The surface that the nanobody covered on ferrous iron transport protein A from Spirochaetota comprised a helix bearing both leucines and charged side chains, together with largely hydrophobic residues from the neighboring loops and strands. None of the binders described here was made or assayed, and all structures and effects on binding are computed predictions.

The target sequence was: MSLEALEKGKRAVVARIEGGLYAREKLLELGVVPGVPVRKLQGGRNGTVLVEVLGSQVMIGHGLAAKVMLG

The starting nanobody sequence was: QVQLQESGGGLVQAGGSLRLSCAASGTISNIIFMGWYRQAPGKERELVAGITSSGKKLYADSVKSRFTISRDNAKNTVYLQMNSLKPEDTAVYYCAALKRGGSGDIYWGQGTQVTVSS

Predicted structure:
């Protein structure tokens, strides 16, 4: 299951980040790394997602959210 | 390939300090993230602290202000300074690295035990 597909209000732990160099480096800079809990605050399949991660709220584009695999 | 060697674990009384080290060797030029995870018995492995290739430092909320990650590029080594330790910090601590390319899987060290007595 990806962060894109996670239900609003639900929490999960990042299992891995798919995709290439840009996706991995961008997500790491936002605090989205394997083993980190995330909670989806807002966002749908076609829009940006708002997540809580490491005590901050961050906006993640739809394409990047689809590359975040949850455990 | 990347080899990660942890050291510095042990037994310490609550309120005390420990410093963990993780030396990276092998094919290390494309590492974009190094950090520390921990796993207590019966719990999932969780990120404790990490440092990106750009130098950004990341911390779990539970350790923020008590733990400090740092990197010595000359030695290809990351350190975790753990202060004001609590019994809840008891776990096996694993060094981890993520490479720029490949599957996106993490390279893991063998783990070092940290035990904080009350």
């Amino acid at each position: 299951m990806s962060l894109e597909a996670l239900e609003k209000g639900k929490r999960a732990v990042v299992a891995r980040i798919e995709g290439g160099l840009y996706a991995r480096e961008k997500l790491l800079e936002l605090g989205v790394v394997p083993g980190v809990p995330v909670r989806k605050l807002q966002g749908g399949r076609n829009g940006t997602v708002l997540v809580e991660v490491l005590g901050s709220q961050v906006m993640i584009g739809h394409g990047l959210a689809a590359k975040v695999m949850l455990g | 390939q990347v080899q990660l060697q942890e050291s510095g674990g042990g037994l310490v009384q609550a309120g005390g300090s420990l410093r963990l080290s993780c030396a990276a060797s092998g094919t290390i030029s494309n590492i974009i993230f190094m950090g520390w995870y921990r796993q207590a018995p019966g719990k999932e492995r969780e990120l404790v602290a990490g440092i990106t290739s750009s130098g950004k430092k990341l911390y779990a909320d539970s350790v923020k202000s008590r733990f400090t990650i740092s990197r010595d590029n000359a030695k290809n080594t990351v350190y975790l300074q753990m202060n004001s330790l609590k019994p809840e910090d008891t776990a096996v601590y694993y060094c981890a690295a993520l490479k720029r390319g490949g599957s996106g899987d993490i390279y893991w060290g063998q783990g070092t035990q940290v035990t904080v007595s009350s």

Residues are numbered sequentially along each chain, not by an antibody scheme, and belong to the binder unless assigned to the target. Initially, I32 and F33 in CDR1, T52 in CDR2 and L98 in CDR3 surrounded target L28, while T52, S54 and K56 hydrogen-bonded to target E29. The CDR3 backbone held target R24, and framework residues Y37 and L47 covered target V33, P34 and V36. Each step modified the best design so far, termed the parent sequence.

For the CDR3 replacements G102Y, S103T, G104D and I106L, the predicted binding verdict was neutral. D104 gained packing against target R16 and I17, but the backbone hydrogen bonds from positions 100 and 102 to target R24 disappeared as K99 formed one. Gains and losses may have cancelled, and the parent sequence was retained.

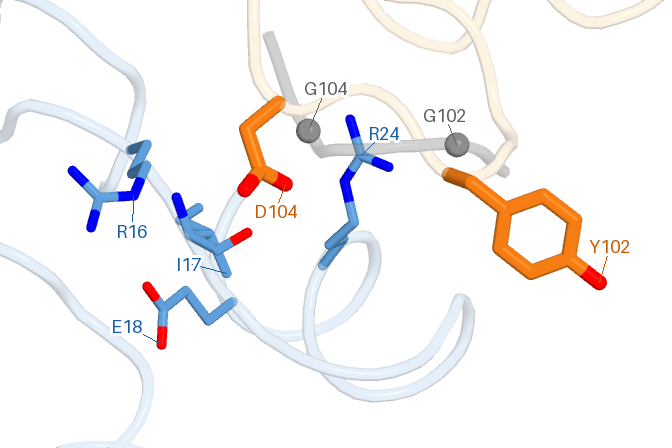
G104D and G102Y beside target R16, I17 and R24, with old side chains gray, new ones orange and target residues blue. In every panel, a dashed line is a polar contact in that particular model; the discussion ignores those that don't recur across predictions.

Relative to the parent sequence, T52Y in CDR2 with G104A in CDR3 was predicted to strongly disfavor complex formation. T52 had rested on target L28 and bonded to target E29, whereas the variant could not be placed reliably. A tyrosine may have been too large for this site, although its effect was not isolated.

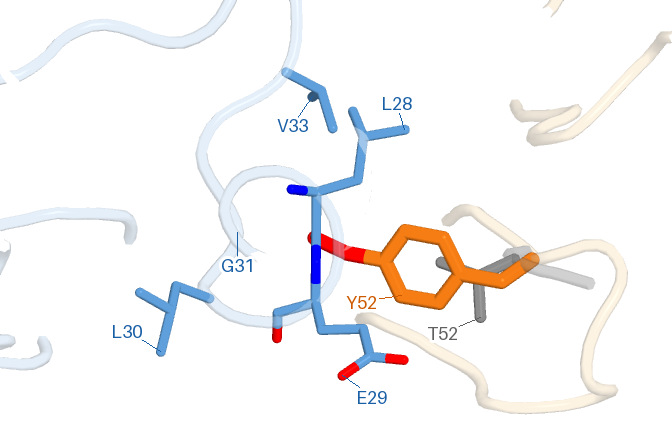
T52Y near target L28, E29 and G31.

With I32K, T52L, L58F and Y59L in CDR1 and CDR2, the target was predicted to be engaged less well. No dependable binding geometry emerged. Plausibly, lysine was a poor substitute for isoleucine against hydrophobic target L28, and leucine could not supply the threonine's hydrogen bond to target E29.

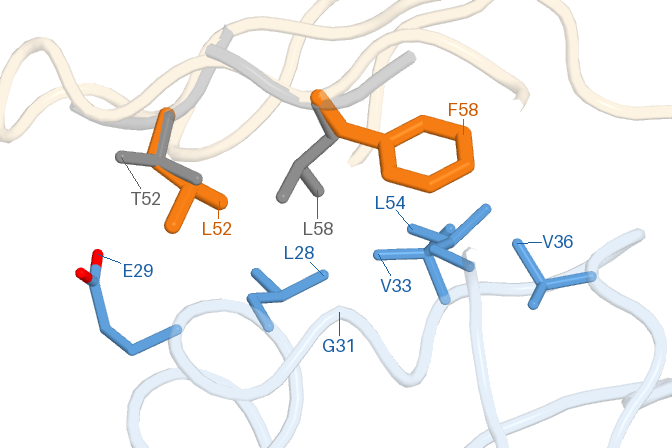
L58F and T52L, overlaid on the earlier pose, near target L28, E29, G31 and L54.

In terms of predicted binding, R100L in CDR3 made the nanobody superior to the parent sequence. The arginine's salt bridge with target E25 and backbone bond to target R24 gave way to leucine packing against target L21 and R24, while S53 took up a hydrogen bond to target E25. Nonpolar contact with the helix may have outweighed the polar losses, which included the T52 and K56 bonds to target E29. R100L was carried forward.

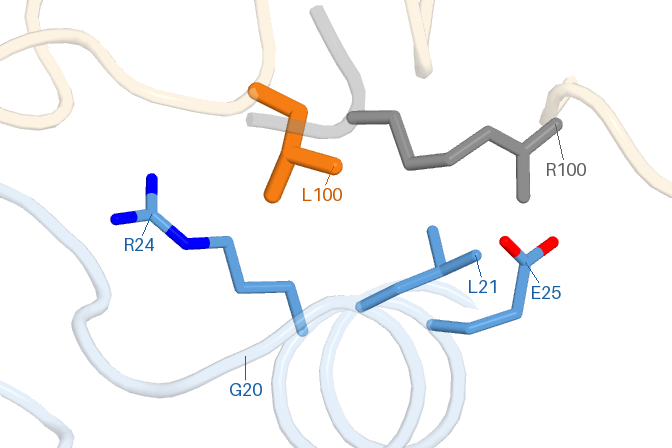
R100L beside target L21, R24 and E25.

The modelled interaction between the target and the F33V, S54H, L58F, G104D variant suffered. The smaller side chain at position 33 kept target L28 but no longer reached target V33, and H54 lay against target E29 without the serine's hydrogen bond. F58 spread from target G31 onto target V33 and L54, apparently without compensating, and D104 found no lasting partner.

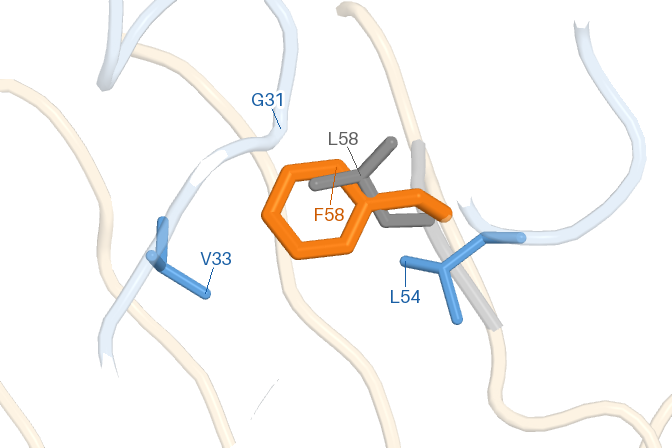
L58F near target G31, V33 and L54, with the old binder overlaid on the new pose.

Following I32W, F33W and L100W, predicted binding was greatly reduced. Despite their size, the tryptophans reached no new residues: W32 lost target L28, W100 lost target R24, and W33 merely kept the phenylalanine's partners. The hydrogen bonds from S53 and S54 to target E25 and E29 also vanished, suggesting that the added bulk disturbed the fit along the helix.

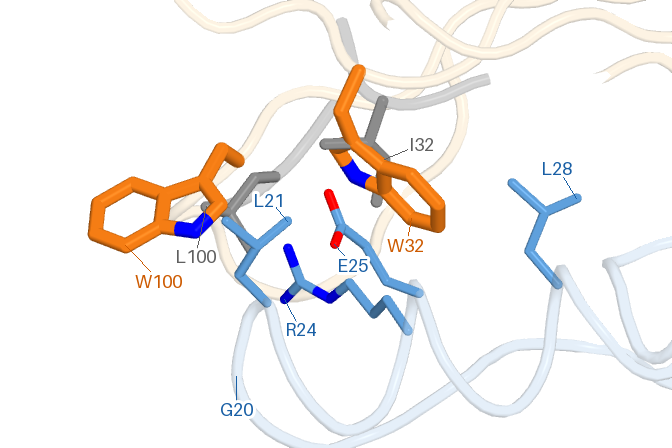
I32W and L100W beside target L21, R24 and L28.

Looking at S54I, K56R and L58R in CDR2 with G101Q in CDR3, the computed verdict was strongly unfavorable. The complex was too uncertain for new contacts to be assigned. Isoleucine removed the hydroxyl that had bonded to target E29, and arginine put a charge where leucine had covered target G31; either could have contributed.

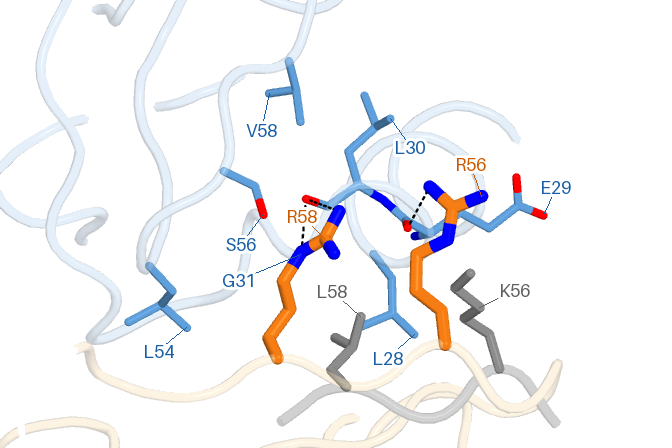
L58R and K56R near target E29, G31 and L54.

Compared with the parent sequence, S54T seemed to leave modelled complex formation unaffected. Threonine preserved the hydroxyl and its hydrogen bond to target E29, so the extra methyl group appeared to be tolerated without adding anything. It was not adopted.

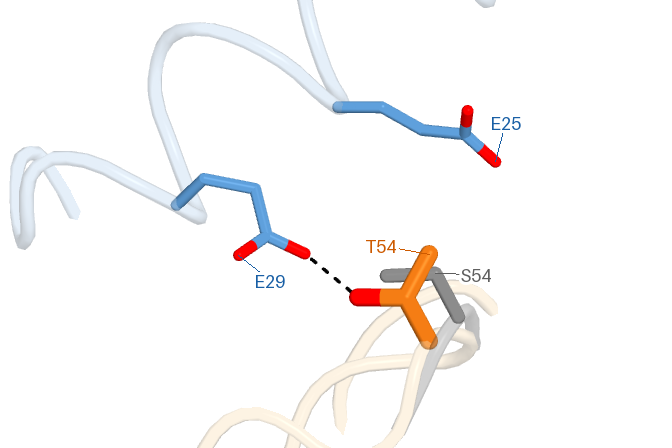
S54T beside target E25 and E29.

With K56Q, K99D and L100Y in place, predicted engagement of the target was poorer. Q56 added a hydrogen bond to the backbone of target E29, and the D99 backbone bonded to target R24, while Y100 kept target L21 but lost the leucine's packing on target R24. Additional hydrogen bonds thus did not ensure a better outcome.

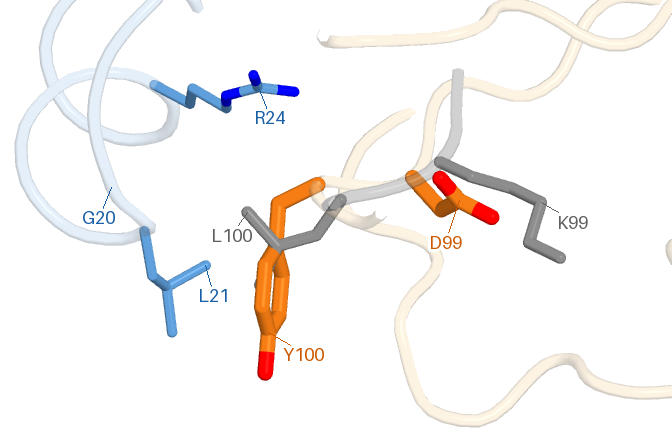
L100Y and K99D near target G20, L21 and R24.

As to expected binding, S54N, L100Y and G101Y left the nanobody on par with the parent sequence, which was kept. The N54 amide maintained the bond to target E29. Y100 now covered target G20 and L21 and bonded through its backbone to target R24, while Y101 made no persistent contact. Tyrosine at position 100 was therefore tolerable in at least one setting.

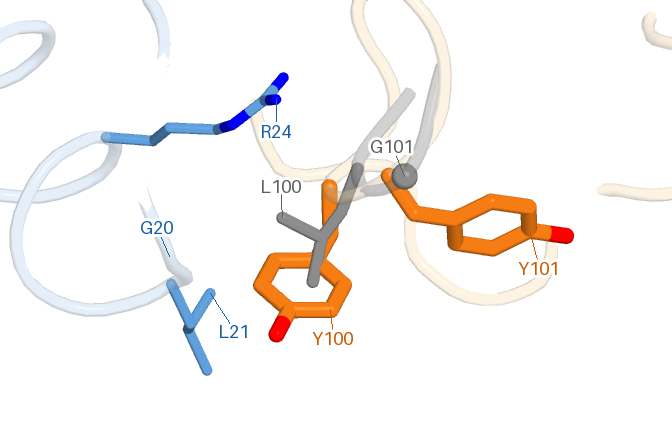
L100Y and G101Y near target G20, L21 and R24.

The predicted interaction of the I32L, L58S, G101L, G102A variant with the target suffered severely. L32 retained target L28 but lost target R24, and the short S58 left target G31 and only grazed target L54. Although the L101 backbone bonded to target R24, S53 and S54 released target E25 and E29, consistent with a general loosening of CDR2.

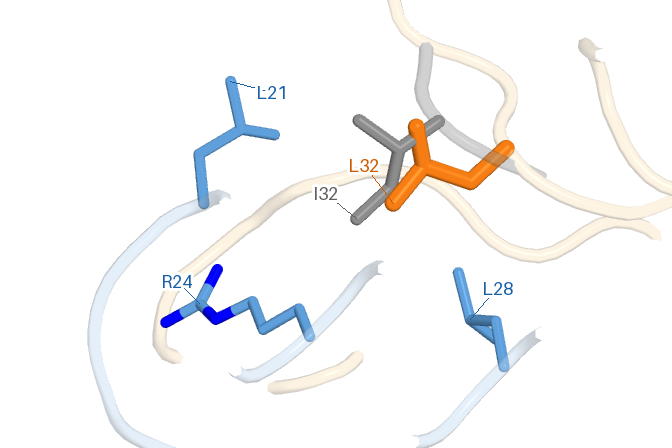
I32L beside target L21, R24 and L28.

After I106L in CDR3, computed binding was essentially unaltered, and the parent sequence stood. Leucine sat against target P34, which isoleucine had only brushed, but L98 lost that same contact. The S54 bond and K56 packing at target E29 also lapsed, so neither appeared indispensable.

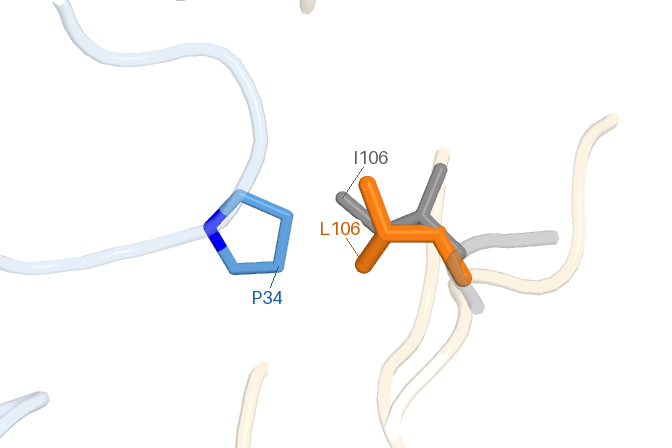
I106L beside target P34.

For I32W combined with S54Y, the predicted verdict was markedly unfavorable. W32 kept target R24 and L28, whereas the longer Y54 switched from target E29 to target E25, which S53 ceased to bond. New framework contacts, from E44 to target R11 and from D61 to target S56, suggested that the nanobody had shifted to accommodate the rings.

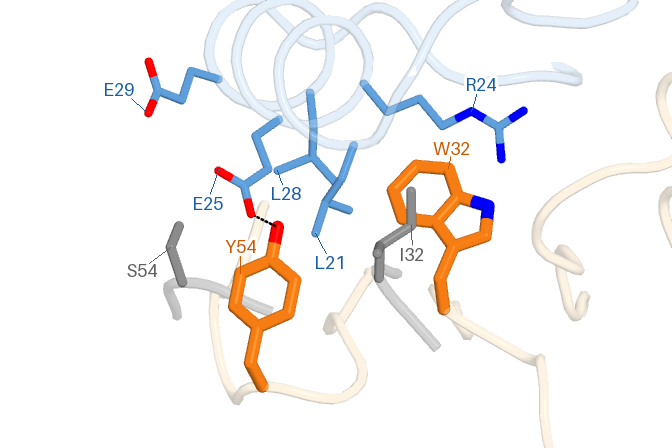
I32W and S54Y near target R24, E25, L28 and E29.

Relative to the parent sequence, S54F, Y59N, L100E and S103G were computed to disfavor complex formation. F54 lay across target E25 and E29 but offered their carboxylates no hydrogen bond, and T52 lost target L28. E100 kept only target L21, and its charge may have been unwelcome near target E25.

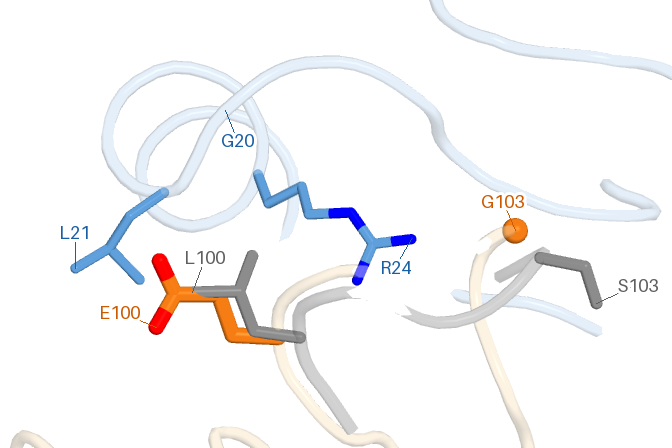
L100E and S103G near target G20, L21 and R24.

With K99L and G104T in CDR3, the target was predicted to be engaged better, and both replacements entered the parent sequence. The old residues had only skirted target R24 and its surroundings, and neither new one made a stable contact. Direct contacts did not explain the gain, though an effect on loop conformation was possible.

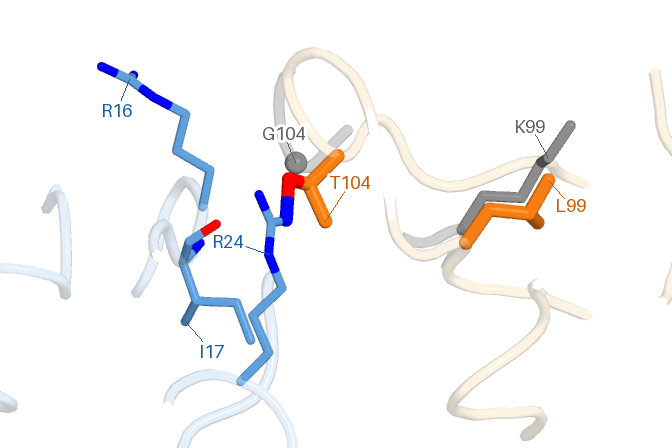
G104T and K99L near target R16, I17 and R24.

In terms of modelled binding, S53T, L58N and L98I made the nanobody superior again. N58 preserved the leucine's contact with target G31, reached target L54 and hydrogen-bonded to the backbone of target L28 and E29, a role well suited to an amide. Framework K64 also bonded to the backbone of target L54, whereas T53 lost the bond to target E25 and I98 kept target P34 but not target L28. All three were carried forward, their contributions unresolved.

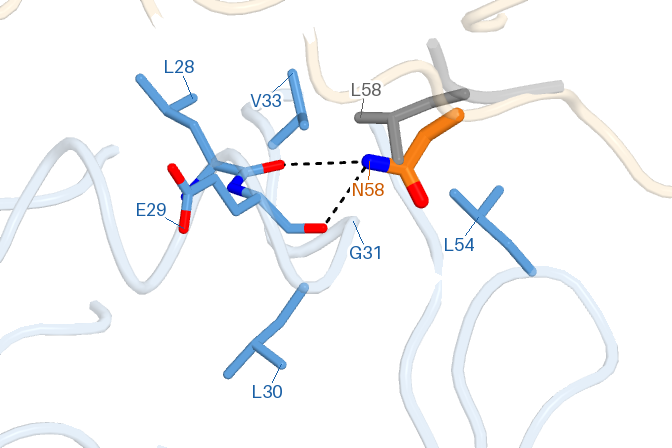
L58N beside target L28, E29, G31 and L54.

The computed interaction between the target and the T53S, L100R, G101S, I106L variant benefited, making it the parent sequence. The restored R100 exchanged packing on target L21 for a backbone bond to target R24, L106 stayed on target P34, and S53 and S101 made only glancing contacts. Elsewhere, I32 reached target L21, I98 met target L28 and T104 bonded to the backbone of target I17. Since removing this arginine had helped earlier, its value probably depended on its neighbors.

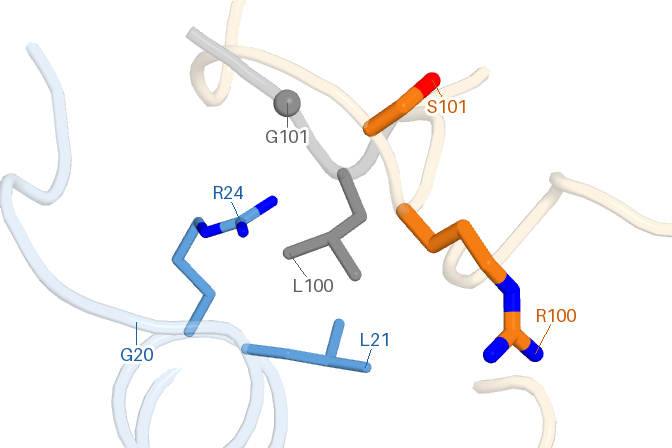
L100R and G101S near target G20, L21 and R24.

Following S53R, N58F and G102A, predicted binding was reduced. R53 formed a salt bridge with target E25, and F58 covered target E29, L30, G31 and L54, where asparagine had by then contacted only target G31. However, I32, T52 and K56 lost packing on target L21, L28 and E29, respectively, so the larger residues may have unseated their neighbors.

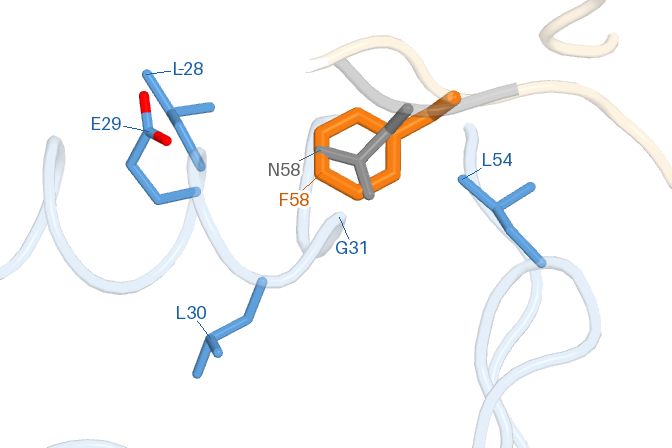
N58F beside target E29, L30, G31 and L54.

Looking at S54I, N58H, Y59L and R100I, the predicted verdict was strongly unfavorable. The parent residues had bonded to target E29 and R24 and covered target G31, but the variant had no trustworthy placement for comparison. The result resembled earlier steps that combined a hydrophobic residue at position 54 with a larger one at position 58, such as the step containing S54I and L58R.

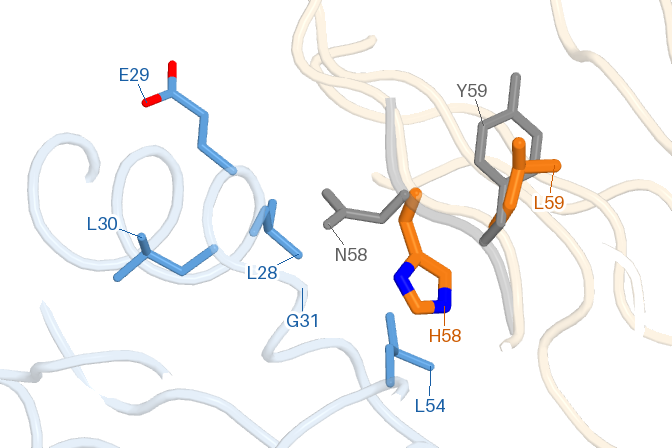
N58H and Y59L, overlaid on the earlier pose, near target E29, G31 and L54.

The best design overall, predicted to bind far better than the start and modelled with a confident interface, was: QVQLQESGGGLVQAGGSLRLSCAASGTISNIIFMGWYRQAPGKERELVAGITSSGKKNYADSVKSRFTISRDNAKNTVYLQMNSLKPEDTAVYYCAAILRSGSTDLYWGQGTQVTVSS

It differed from the starting nanobody by L58N, L98I, K99L, G101S, G104T and I106L.

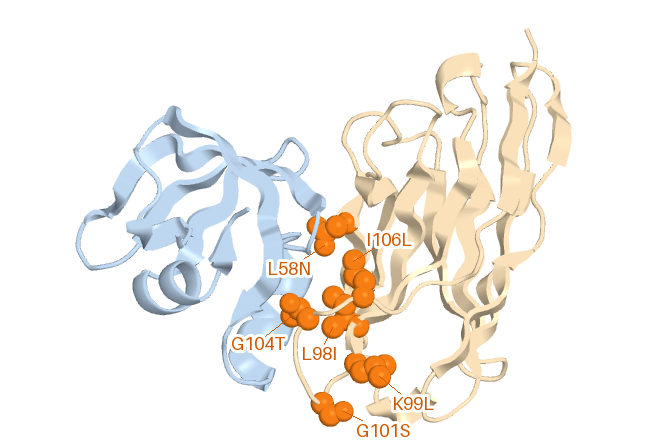
The final complex, with the target pale blue, the binder pale orange and side chains differing from the start as orange spheres.

Taken together, the predictions favored a hydrophobic center of moderate bulk, with I32, F33, T52 and I98 around target L28, F33 and L47 on target V33, and I98 and L106 on target P34, whose backbone bonded to Y37. In CDR2 they favored compact polar residues: serine, threonine or asparagine at position 54 facing target E29, and asparagine at position 58 over target G31. In CDR3 the preferred combination included L99, a backbone bond to target R24 and T104 against target I17, while position 100 accepted leucine or arginine according to context.

The predictions argued against tryptophan at position 32, replacing F33 or T52, aromatic or hydrophobic residues at position 54, and rings, arginine or serine at position 58, although all these cautions came from combined replacements. Preserving the fit around target L28 and E29 generally appeared more valuable than adding a large side chain or a salt bridge.